# A minibinder on the surface of a GT2 glycosyltransferase

The surface we are covering is mostly loops, with a short helix along one side. It offers aromatic rings, prolines, exposed backbone and patches of negative charge. It belongs to a GT2 family glycosyltransferase from Actinomycetes, and our binder is a helical protein of 79 residues.

Here is the target: MTVAVLVPVHGRHAHLRGVLARLPDQVRTPDLVVVAAMGDPEVAGVVAEVAAGPAWRAAMPTVVPEVLDVPVDARGLPLARARNTLAAHAIGRGADVLVLLDVDCLPSPALVASYADAVAGLRAERGDRPVVAAGPVHYLPPAPPGGYADADLAASSPHPARPVPSGTRAQADDLMLLWSLSLAVDASSWRAVGGFDEAYVGYGGEDTDWAMRLDRAGGELWWVRDAVAFHQHHPVESPPVRHVDAIVRNANVFHDRWGFFPMGGWLEAFAEAGLAELDEPVTPSGGPPRWRRRGSGGTGRRTP

And here is the starting binder: MRKIILDFLLRVYRFVVRLFEKKGSKDPSSEEFLEKLLKLMEKMFEKGKDIDTVIREIYRFFKEHGYDKEYFYFIFFPP

Modelled complex:
């Protein structure tokens, strides 16, 4: 069984070093490591430097990490395309299990082994149904000077929005809790669902869309207790105002496909801030409701 | 669409229950919040509100009661 770890990235080179540095520490080391650099020519050097280090050479001497270049879209980072490029490449290299791991997510020592075991067990037990495995994600506070120590990781707890099963794994009731921060999928499930919809560019919507397509395919989401990842802290806005254009655009893409809006909390917060508004047609023949940017462009008379 | 609404409401309910269980709490304000939330959910579901309206009313309810938007964002169709 061939297991690939797949990481999309733009910038955040320190976070990338942290993720890659923990792959030699896995209970089961990955067979393939592929990084998608989204308009970032420096990523290849970072990957090469970590792979040349003594820990990698000792634990993973036959694993040569690959870097794929993904062109940046003028509208934002093409995360959906990057993930699809990673998956297609890994499958072409003979990967049976795809582990998608966000650059901010440090893998626990058990992550790769737990995902591989879960996906193999689920394939044997669930027949031809598409299956996606997801482990707990612990959101970390700001790193102390010198970075995160093992004690900092051990003191963390899982995000409260998602259950952690008492047994090794449990089927999720709600596929909308699928997050691409950390997940595993076998090649047959990936083919059955298809990749992420590449119309999503920039922040938001692609995970929820993929969950809707998993559901439509008769697929299942499974919580995997021991596949723990640690989300490294980075500055965030709440609501994410810097992403308002992408969130509005992607919400409308999602509505065109599914007939309702994702990201409702952010959209309402944007409306309260005067940054976006819901444009509902007066008559049924006026077309679908749409979210629209307010104060976009940052120039002219409409900027407060 | 009715299934999507029911799934959303169950997600909110389960999130609130888990939040209060982590507190280990017999807190009367937590029980009152949950009772008001369930009444709001029942009312919207019985009136046949569309999913987008249901999401807006739940968002407003959480905000009016002082709950952190960051937790709210993760259970209402995260990015």
């Amino acid at each position: 069984m061939t297991v690939a770890v797949l990481v999309p990235v733009h910038g955040r080179h320190a976070h990338l070093r942290g993720v890659l540095a923990r792959l030699p520490d896995q209970v089961r080391t990955p067979d393939l490591v592929v990084v998608a650099a989204m308009g970032d020519p420096e990523v290849a050097g970072v990957v090469a430097e970590v792979a040349a280090g003594p820990a990698w050479r000792a634990a993973m001497p036959t694993v040569v990490p690959e870097v794929l270049d993904v062109p940046v879209d003028a509208r934002g980072l093409p995360l959906a395309r990057a993930r699809n490029t990673l998956a297609a490449h890994a499958i072409g290299r003979g990967a049976d299990v795809l582990v998608l791991l966000d650059v901010d997510c440090l893998p626990s020592p058990a992550l790769v082994a737990s995902y591989a075991d879960a996906v193999a067990g689920l394939r044997a037990e669930r027949g031809d149904r598409p299956v996606v495995a997801a482990g707990p994600v612990h959101y970390l506070p700001p790193a102390p000077p010198g970075g995160y120590a093992d004690a900092d990781l051990a003191a963390s707890s899982p995000h409260p929005a998602r259950p952690v099963p008492s047994g090794t794994r449990a089927q999720a009731d709600d596929l909308m809790l699928l997050w691409s921060l950390s997940l595993a999928v076998d090649a047959s499930s990936w083919r059955a669902v298809g990749g992420f919809d590449e119309a999503y560019v920039g922040y938001g919507g692609e995970d929820t869309d993929w969950a809707m397509r998993l559901d439509r395919a008769g697929g299942e989401l499974w919580w995997v207790r021991d596949a723990v990842a640690f989300h490294q802290h980075h500055p965030v806005e709440s609501p994410p105002v810097r992403h308002v254009d992408a969130i509005v655009r992607n919400a409308n893409v999602f509505h065109d496909r599914w007939g309702f809006f994702p990201m409702g909390g952010w959209l309402e917060a944007f409306a309260e801030a005067g940054l976006a508004e819901l444009d509902e047609p007066v008559t049924p023949s006026g077309g679908p409701p749409r979210w629209r940017r307010r104060g976009s462009g940052g120039t002219g008379r409409r900027t407060p | 669409m009715r299934k999507i609404i029911l799934d959303f409401l169950l997600r909110v309910y389960r999130f609130v229950v888990r939040l209060f269980e982590k507190k280990g709490s017999k807190d009367p304000s937590s029980e009152e919040f949950l009772e008001k939330l369930l009444k709001l959910m029942e009312k919207m579901f019985e009136k046949g509100k569309d999913i987008d309206t249901v999401i807006r009313e739940i968002y407003r309810f959480f905000k009016e009661h002082g709950y952190d938007k960051e937790y709210f964002y993760f259970i209402f169709f995260p990015p």

All the structures and binding effects here come from prediction, with no laboratory measurement behind them. Each step makes one or more swaps in the binder and is compared with the parent, the best design up to that point.

## The first helix

Step 1 is Met1Leu/Arg11Tyr/Arg18Gln. The binder's Met1 rests on the target's Phe260, Arg11 forms a salt bridge with Asp174 beside Met176 and Leu177, and Arg18 hydrogen-bonds to the backbone of Pro160 and Ala161. The predicted consequence is that binding worsens sharply, so the parent stays. The model cannot place this variant reliably. Losing two arginines near an acidic loop may be costly, but we cannot separate the swaps.

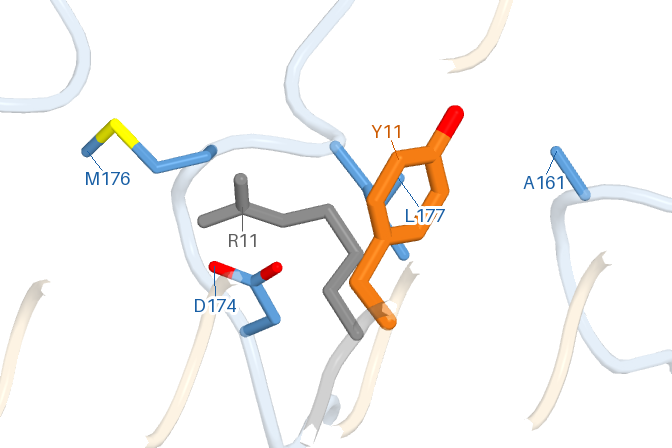
Arg11Tyr near the target's Ala161, Asp174, Met176 and Leu177, with the old side chain gray, the new one orange and target residues blue. The close-ups each come from a single predicted structure, whose polar contacts are dashed; the text goes by what most predictions agree on, which may be fewer bonds.

Step 2 is Leu19Tyr, at a first-helix position with no steady hold on the target. Checked in silico, it looks like an upgrade, and it becomes the parent. The tyrosine makes no steady contact either, and the binder's Arg11 loses touch with the target's Met176. The contacts do not explain the gain.

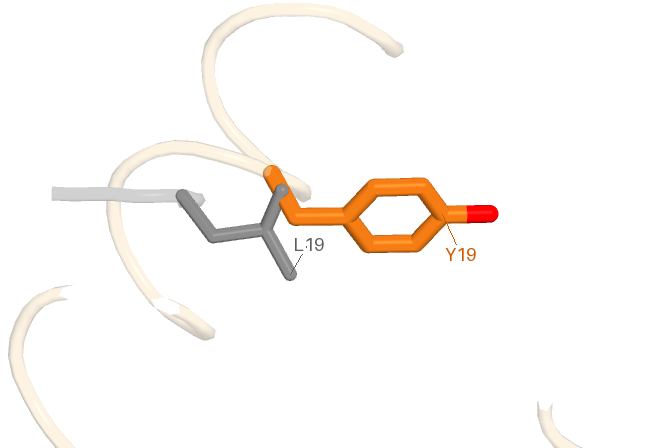
Leu19Tyr, with no target residue close enough to draw.

## The tail and its neighboring helices

Step 3 is Lys63Phe/Pro79Asp. Lys63, in the binder's third helix, pairs with the target's Glu272, while the terminal Pro79 lies against the target's Tyr203. Our calculations indicate that the pair strongly disfavors complex formation, and we drop it. No dependable pose emerges. Phenylalanine cannot keep the salt bridge, and aspartate brings charge to an aromatic neighborhood; either could be responsible.

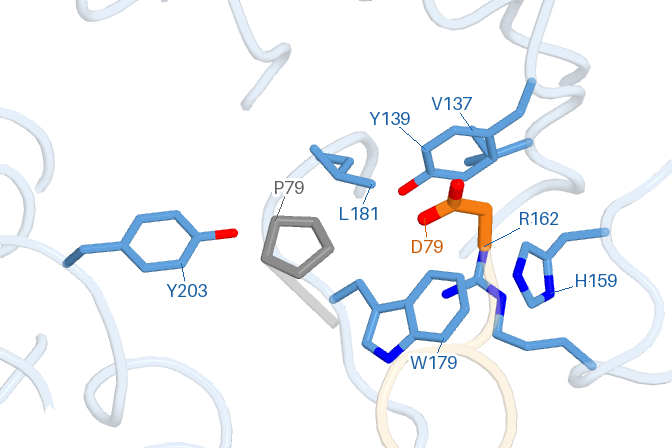
Pro79Asp laid onto the earlier design's pose, near target residues including Tyr139, Trp179 and Tyr203.

Step 4 is Phe74Ala, in the fourth helix, where the binder's ring meets the target's His159. This variant probably binds less strongly, by the model's estimate, so Phe74 stays. Alanine only grazes the histidine, suggesting that a methyl group is too small to replace the ring's packing.

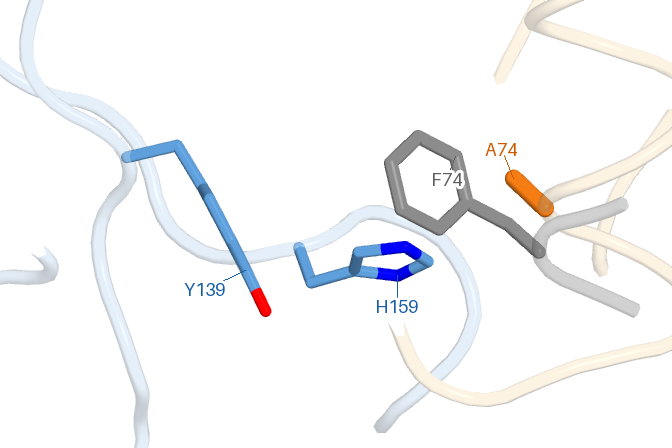
Phe74Ala beside the target's Tyr139 and His159.

Step 5 is Asp7Glu/Tyr59His/Pro79Glu. The binder's Asp7 sits against the target's similarly charged Asp174, Tyr59 touches Glu268 and hydrogen-bonds to Glu272, and Pro79 meets Tyr203. Predicted binding worsens greatly, and the parent stands. The variant's placement is uncertain. Chemically, it keeps a possible repulsion, shortens an aromatic side chain and charges the tail, and this step cannot tell us which matters.

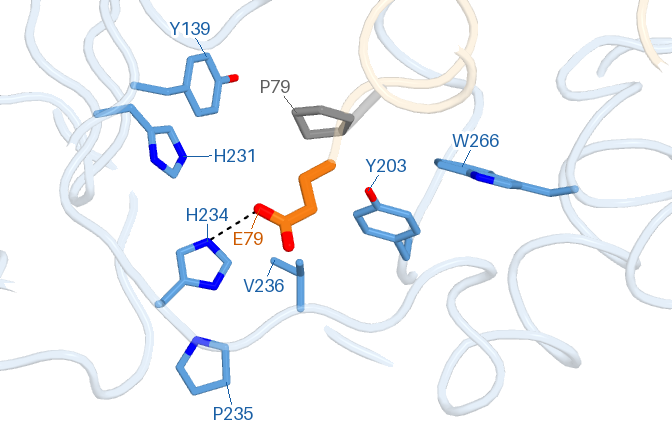
Pro79Glu among target residues including Tyr139, Tyr203, Val236 and Trp266.

## The face against the target's helix

Step 6 is Arg56Lys/Lys63Thr/Phe76Lys. The binder's Arg56 lies along the target's Glu268, Lys63 bridges to Glu272, and Phe76, in the tail, covers Gly265. In silico this looks like a severe downgrade, and we set it aside. With no trustworthy pose, we can only suspect the loss of the salt bridge or the replacement of a flat ring by a charged chain.

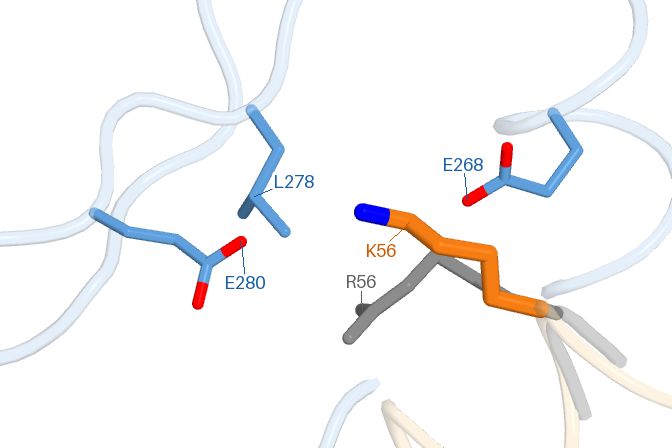
Arg56Lys near the target's Glu268, Leu278 and Glu280.

Step 7 is Ile4Val/Tyr59Ile/Phe76Val. The binder's Ile4 touches the target's Met212 and Phe260, Tyr59 engages Glu268 and Glu272, and Phe76 covers Gly265. The calculations indicate that these swaps disfavor the complex, so none is kept.

The binder shifts. Val4 hardly reaches Phe260, Val76 has no steady partner, and Ile59 meets Gly264 and Glu268 without the hydrogen bond. Although the binder's Arg18 gains a salt bridge to the target's Asp173, its Phe15 leaves Pro160. The smaller side chains plausibly fill the interface less well.

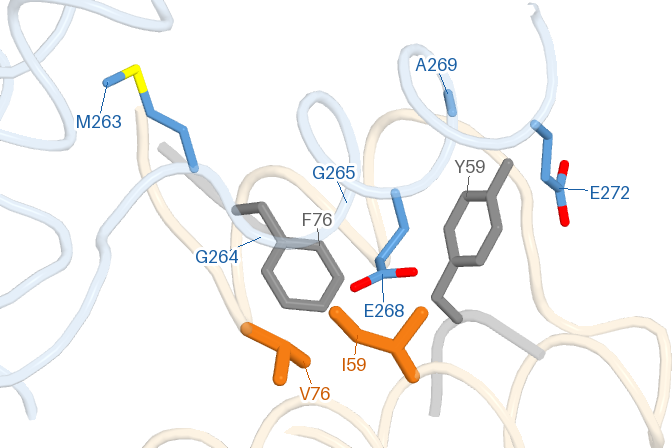
Tyr59Ile and Phe76Val near the target's Gly264, Gly265, Glu268 and Glu272.

Step 8 is Asp52Phe/Phe74Ile/Phe76Lys. The binder's Asp52, in the third helix, nestles against the target's Phe260 and Phe261 and hydrogen-bonds to the latter's backbone. Phe74 meets His159, and Phe76 meets Gly265. This variant is expected to bind far less strongly, and the parent remains. The model finds no convincing arrangement. Phenylalanine cannot supply the aspartate's hydrogen bond, but two rings also disappear, so the cause stays open.

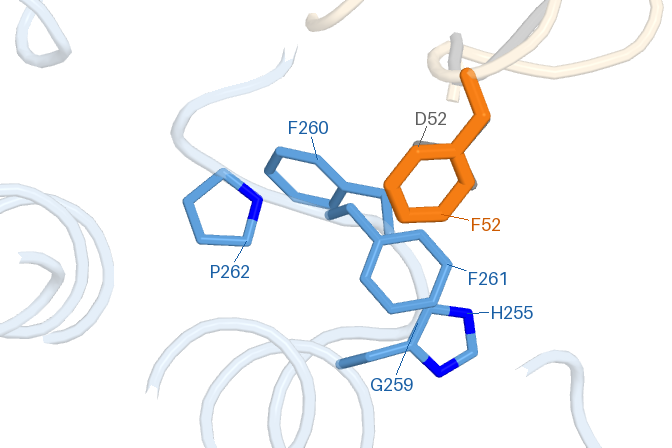
Asp52Phe laid onto the earlier design's pose, near the target's His255, Phe260, Phe261 and Pro262.

Step 9 is Asp52Asn/Arg56Met/Phe76Tyr, changing the binder residues that meet the target's Phe260 and Phe261, its Glu268 and its Gly265, respectively. Modelled binding worsens drastically, and we discard the variant. Again the pose is unreliable. The shapes change modestly, but two charges vanish and a hydroxyl appears, so polarity may matter here alongside size.

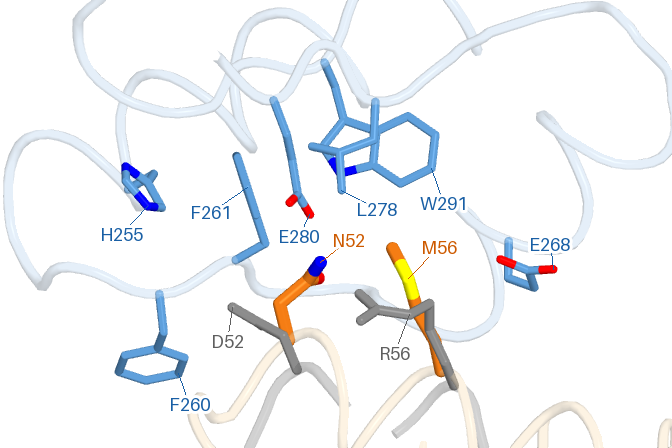
Asp52Asn and Arg56Met near target residues including Phe260, Phe261 and Glu268.

Step 10 is Tyr59His alone, changing the binder ring that touches the target's Glu268 and donates a hydrogen bond to Glu272. Checked computationally, it looks like a major downgrade, so tyrosine stays. The binder no longer docks convincingly. Histidine can form hydrogen bonds, but is probably too short to reproduce both the reach and the packing. This swap alone could account for step 5.

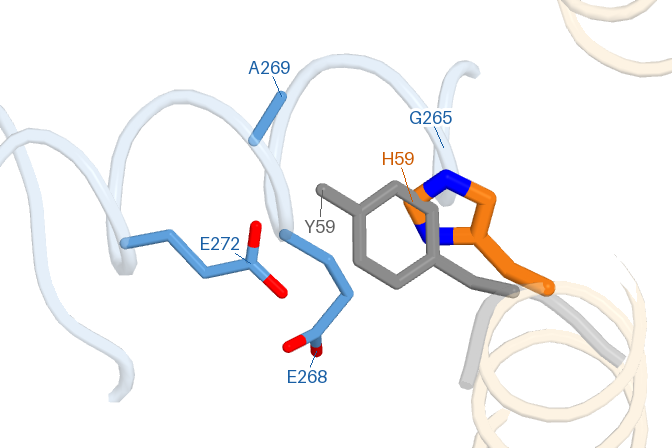
Tyr59His beside the target's Gly265, Glu268, Ala269 and Glu272.

## Around the rim of the interface

Step 11 is Ile4Leu/Lys22Gln/Lys69Gln. The binder's Ile4 touches the target's Met212 and Phe260, Lys22 in the first helix has no steady partner, and the loop residue Lys69 bridges to Glu272. Our calculations indicate that the combination favors complex formation, and it becomes the parent.

Leu4 keeps Phe260, Gln22 reaches Pro160, and Gln69 gives up the salt bridge. Elsewhere, the binder's Tyr71 gains the target's His159, Phe74 gains Trp179, and Phe76 forms a backbone hydrogen bond with Met263. The binder's Asp7 also loses its close approach to Asp174. Better overall seating may explain the gain, though no single swap can take the credit.

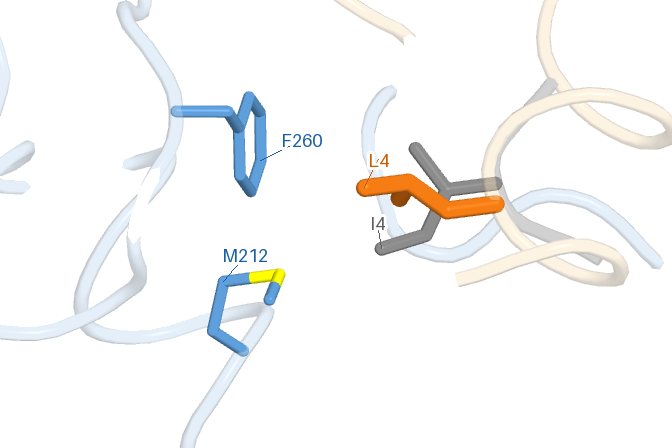
Ile4Leu beside the target's Met212 and Phe260.

Step 12 is Tyr59Phe. The binder's tyrosine now spans the target's Gly265, Glu268, Ala269 and Glu272, hydrogen-bonding to the last. The variant probably binds less strongly, according to the model, and we keep the parent. Phenylalanine retains the other partners but loses Glu272, and the tail sheds contacts too, including Phe77's backbone bond to the target's Met263. Together with the histidine result, this suggests that both the ring and its hydroxyl count.

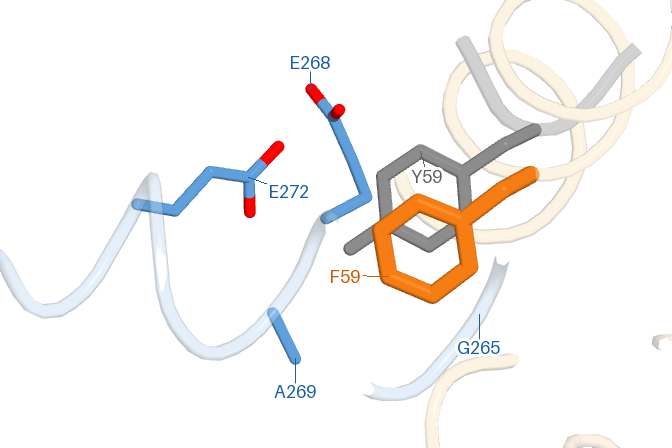
Tyr59Phe beside the target's Gly265, Glu268, Ala269 and Glu272.

Step 13 is Arg14Gln/Ile55Met. The binder's Arg14 forms a salt bridge with the target's Asp173, and Ile55, in the third helix, sits over Gly264. Predicted binding holds about level, so the parent is unchanged. Gln14 has no steady contact, Met55 merely brushes Phe260 and Phe261, and Asp7 is again near the target's Asp174. The lost contacts may be dispensable, or the swaps may offset each other.

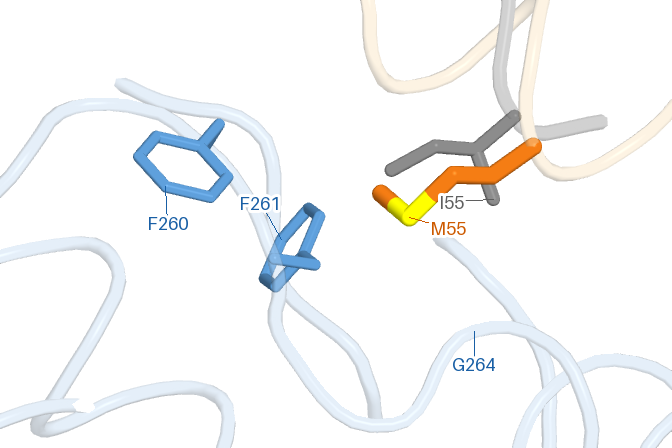
Ile55Met near the target's Phe260, Phe261 and Gly264.

Step 14 is Asp7Leu/Pro78Gly. The binder's Asp7 just skims the target's Asp174, while Pro78 rests on Trp179 and makes a backbone hydrogen bond to Thr208. In silico this looks like an upgrade, and we carry both swaps forward.

Leu7 lightly touches Asp173 and Asp174, and Gly78 grazes Thr208 and Met263. The binder's Phe77 takes over the bond to Thr208, while Pro79 leaves Tyr203 and Gly204. Removing an acid near acids may help, as may a more flexible tail, but the two are not tested apart.

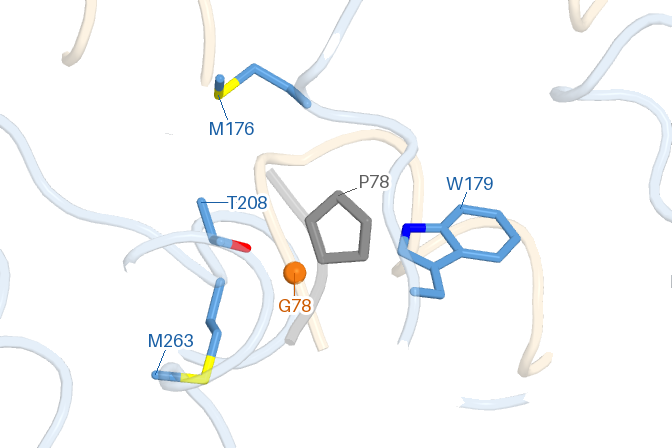
Pro78Gly near the target's Met176, Trp179, Thr208 and Met263.

## The whole interface

The best design comes from step 14 and carries Ile4Leu/Asp7Leu/Leu19Tyr/Lys22Gln/Lys69Gln/Pro78Gly. Its predicted binding is far better than the starting binder's, and its interface is modelled with confidence.

Here is its sequence: MRKLILLFLLRVYRFVVRYFEQKGSKDPSSEEFLEKLLKLMEKMFEKGKDIDTVIREIYRFFKEHGYDQEYFYFIFFGP

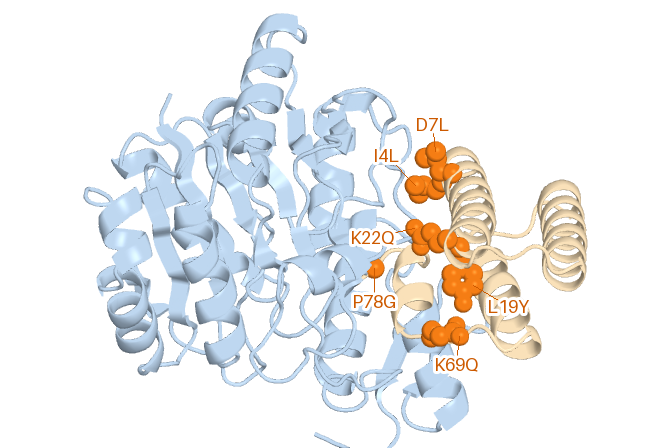
The final complex, with the target pale blue, the binder pale orange and side chains that differ from the start as orange spheres.

So what does this target want? The predictions most clearly favor tyrosine at binder position 59, lying along the target's helix and hydrogen-bonding to Glu272, and a large ring at 74, against His159, Trp179 and Trp266. Histidine or phenylalanine at 59 and alanine at 74 are the swaps to avoid.

The remaining preferences rest on modelled contacts and combined swaps. Hydrophobic binder residues at 1, 4 and 51 gather around the target's Phe260, and Asp52 bonds to the neighboring backbone. The binder's Arg11, Arg56 and Lys63 answer the target's Asp174, Glu268 and Glu272, while a neutral residue at 7 appears to suit the acidic loop. Phe15, Arg18, Tyr19, Gln22 and Tyr71 of the binder surround the target's Pro160.

Finally, the predictions favor a tail whose backbone bonds to the target around Met263, with phenylalanines at 76 and 77, glycine at 78 and proline at 79 against the tryptophans. Every variant with a charged side chain at 76 or 79 is predicted to fare far worse, though always in the company of other swaps.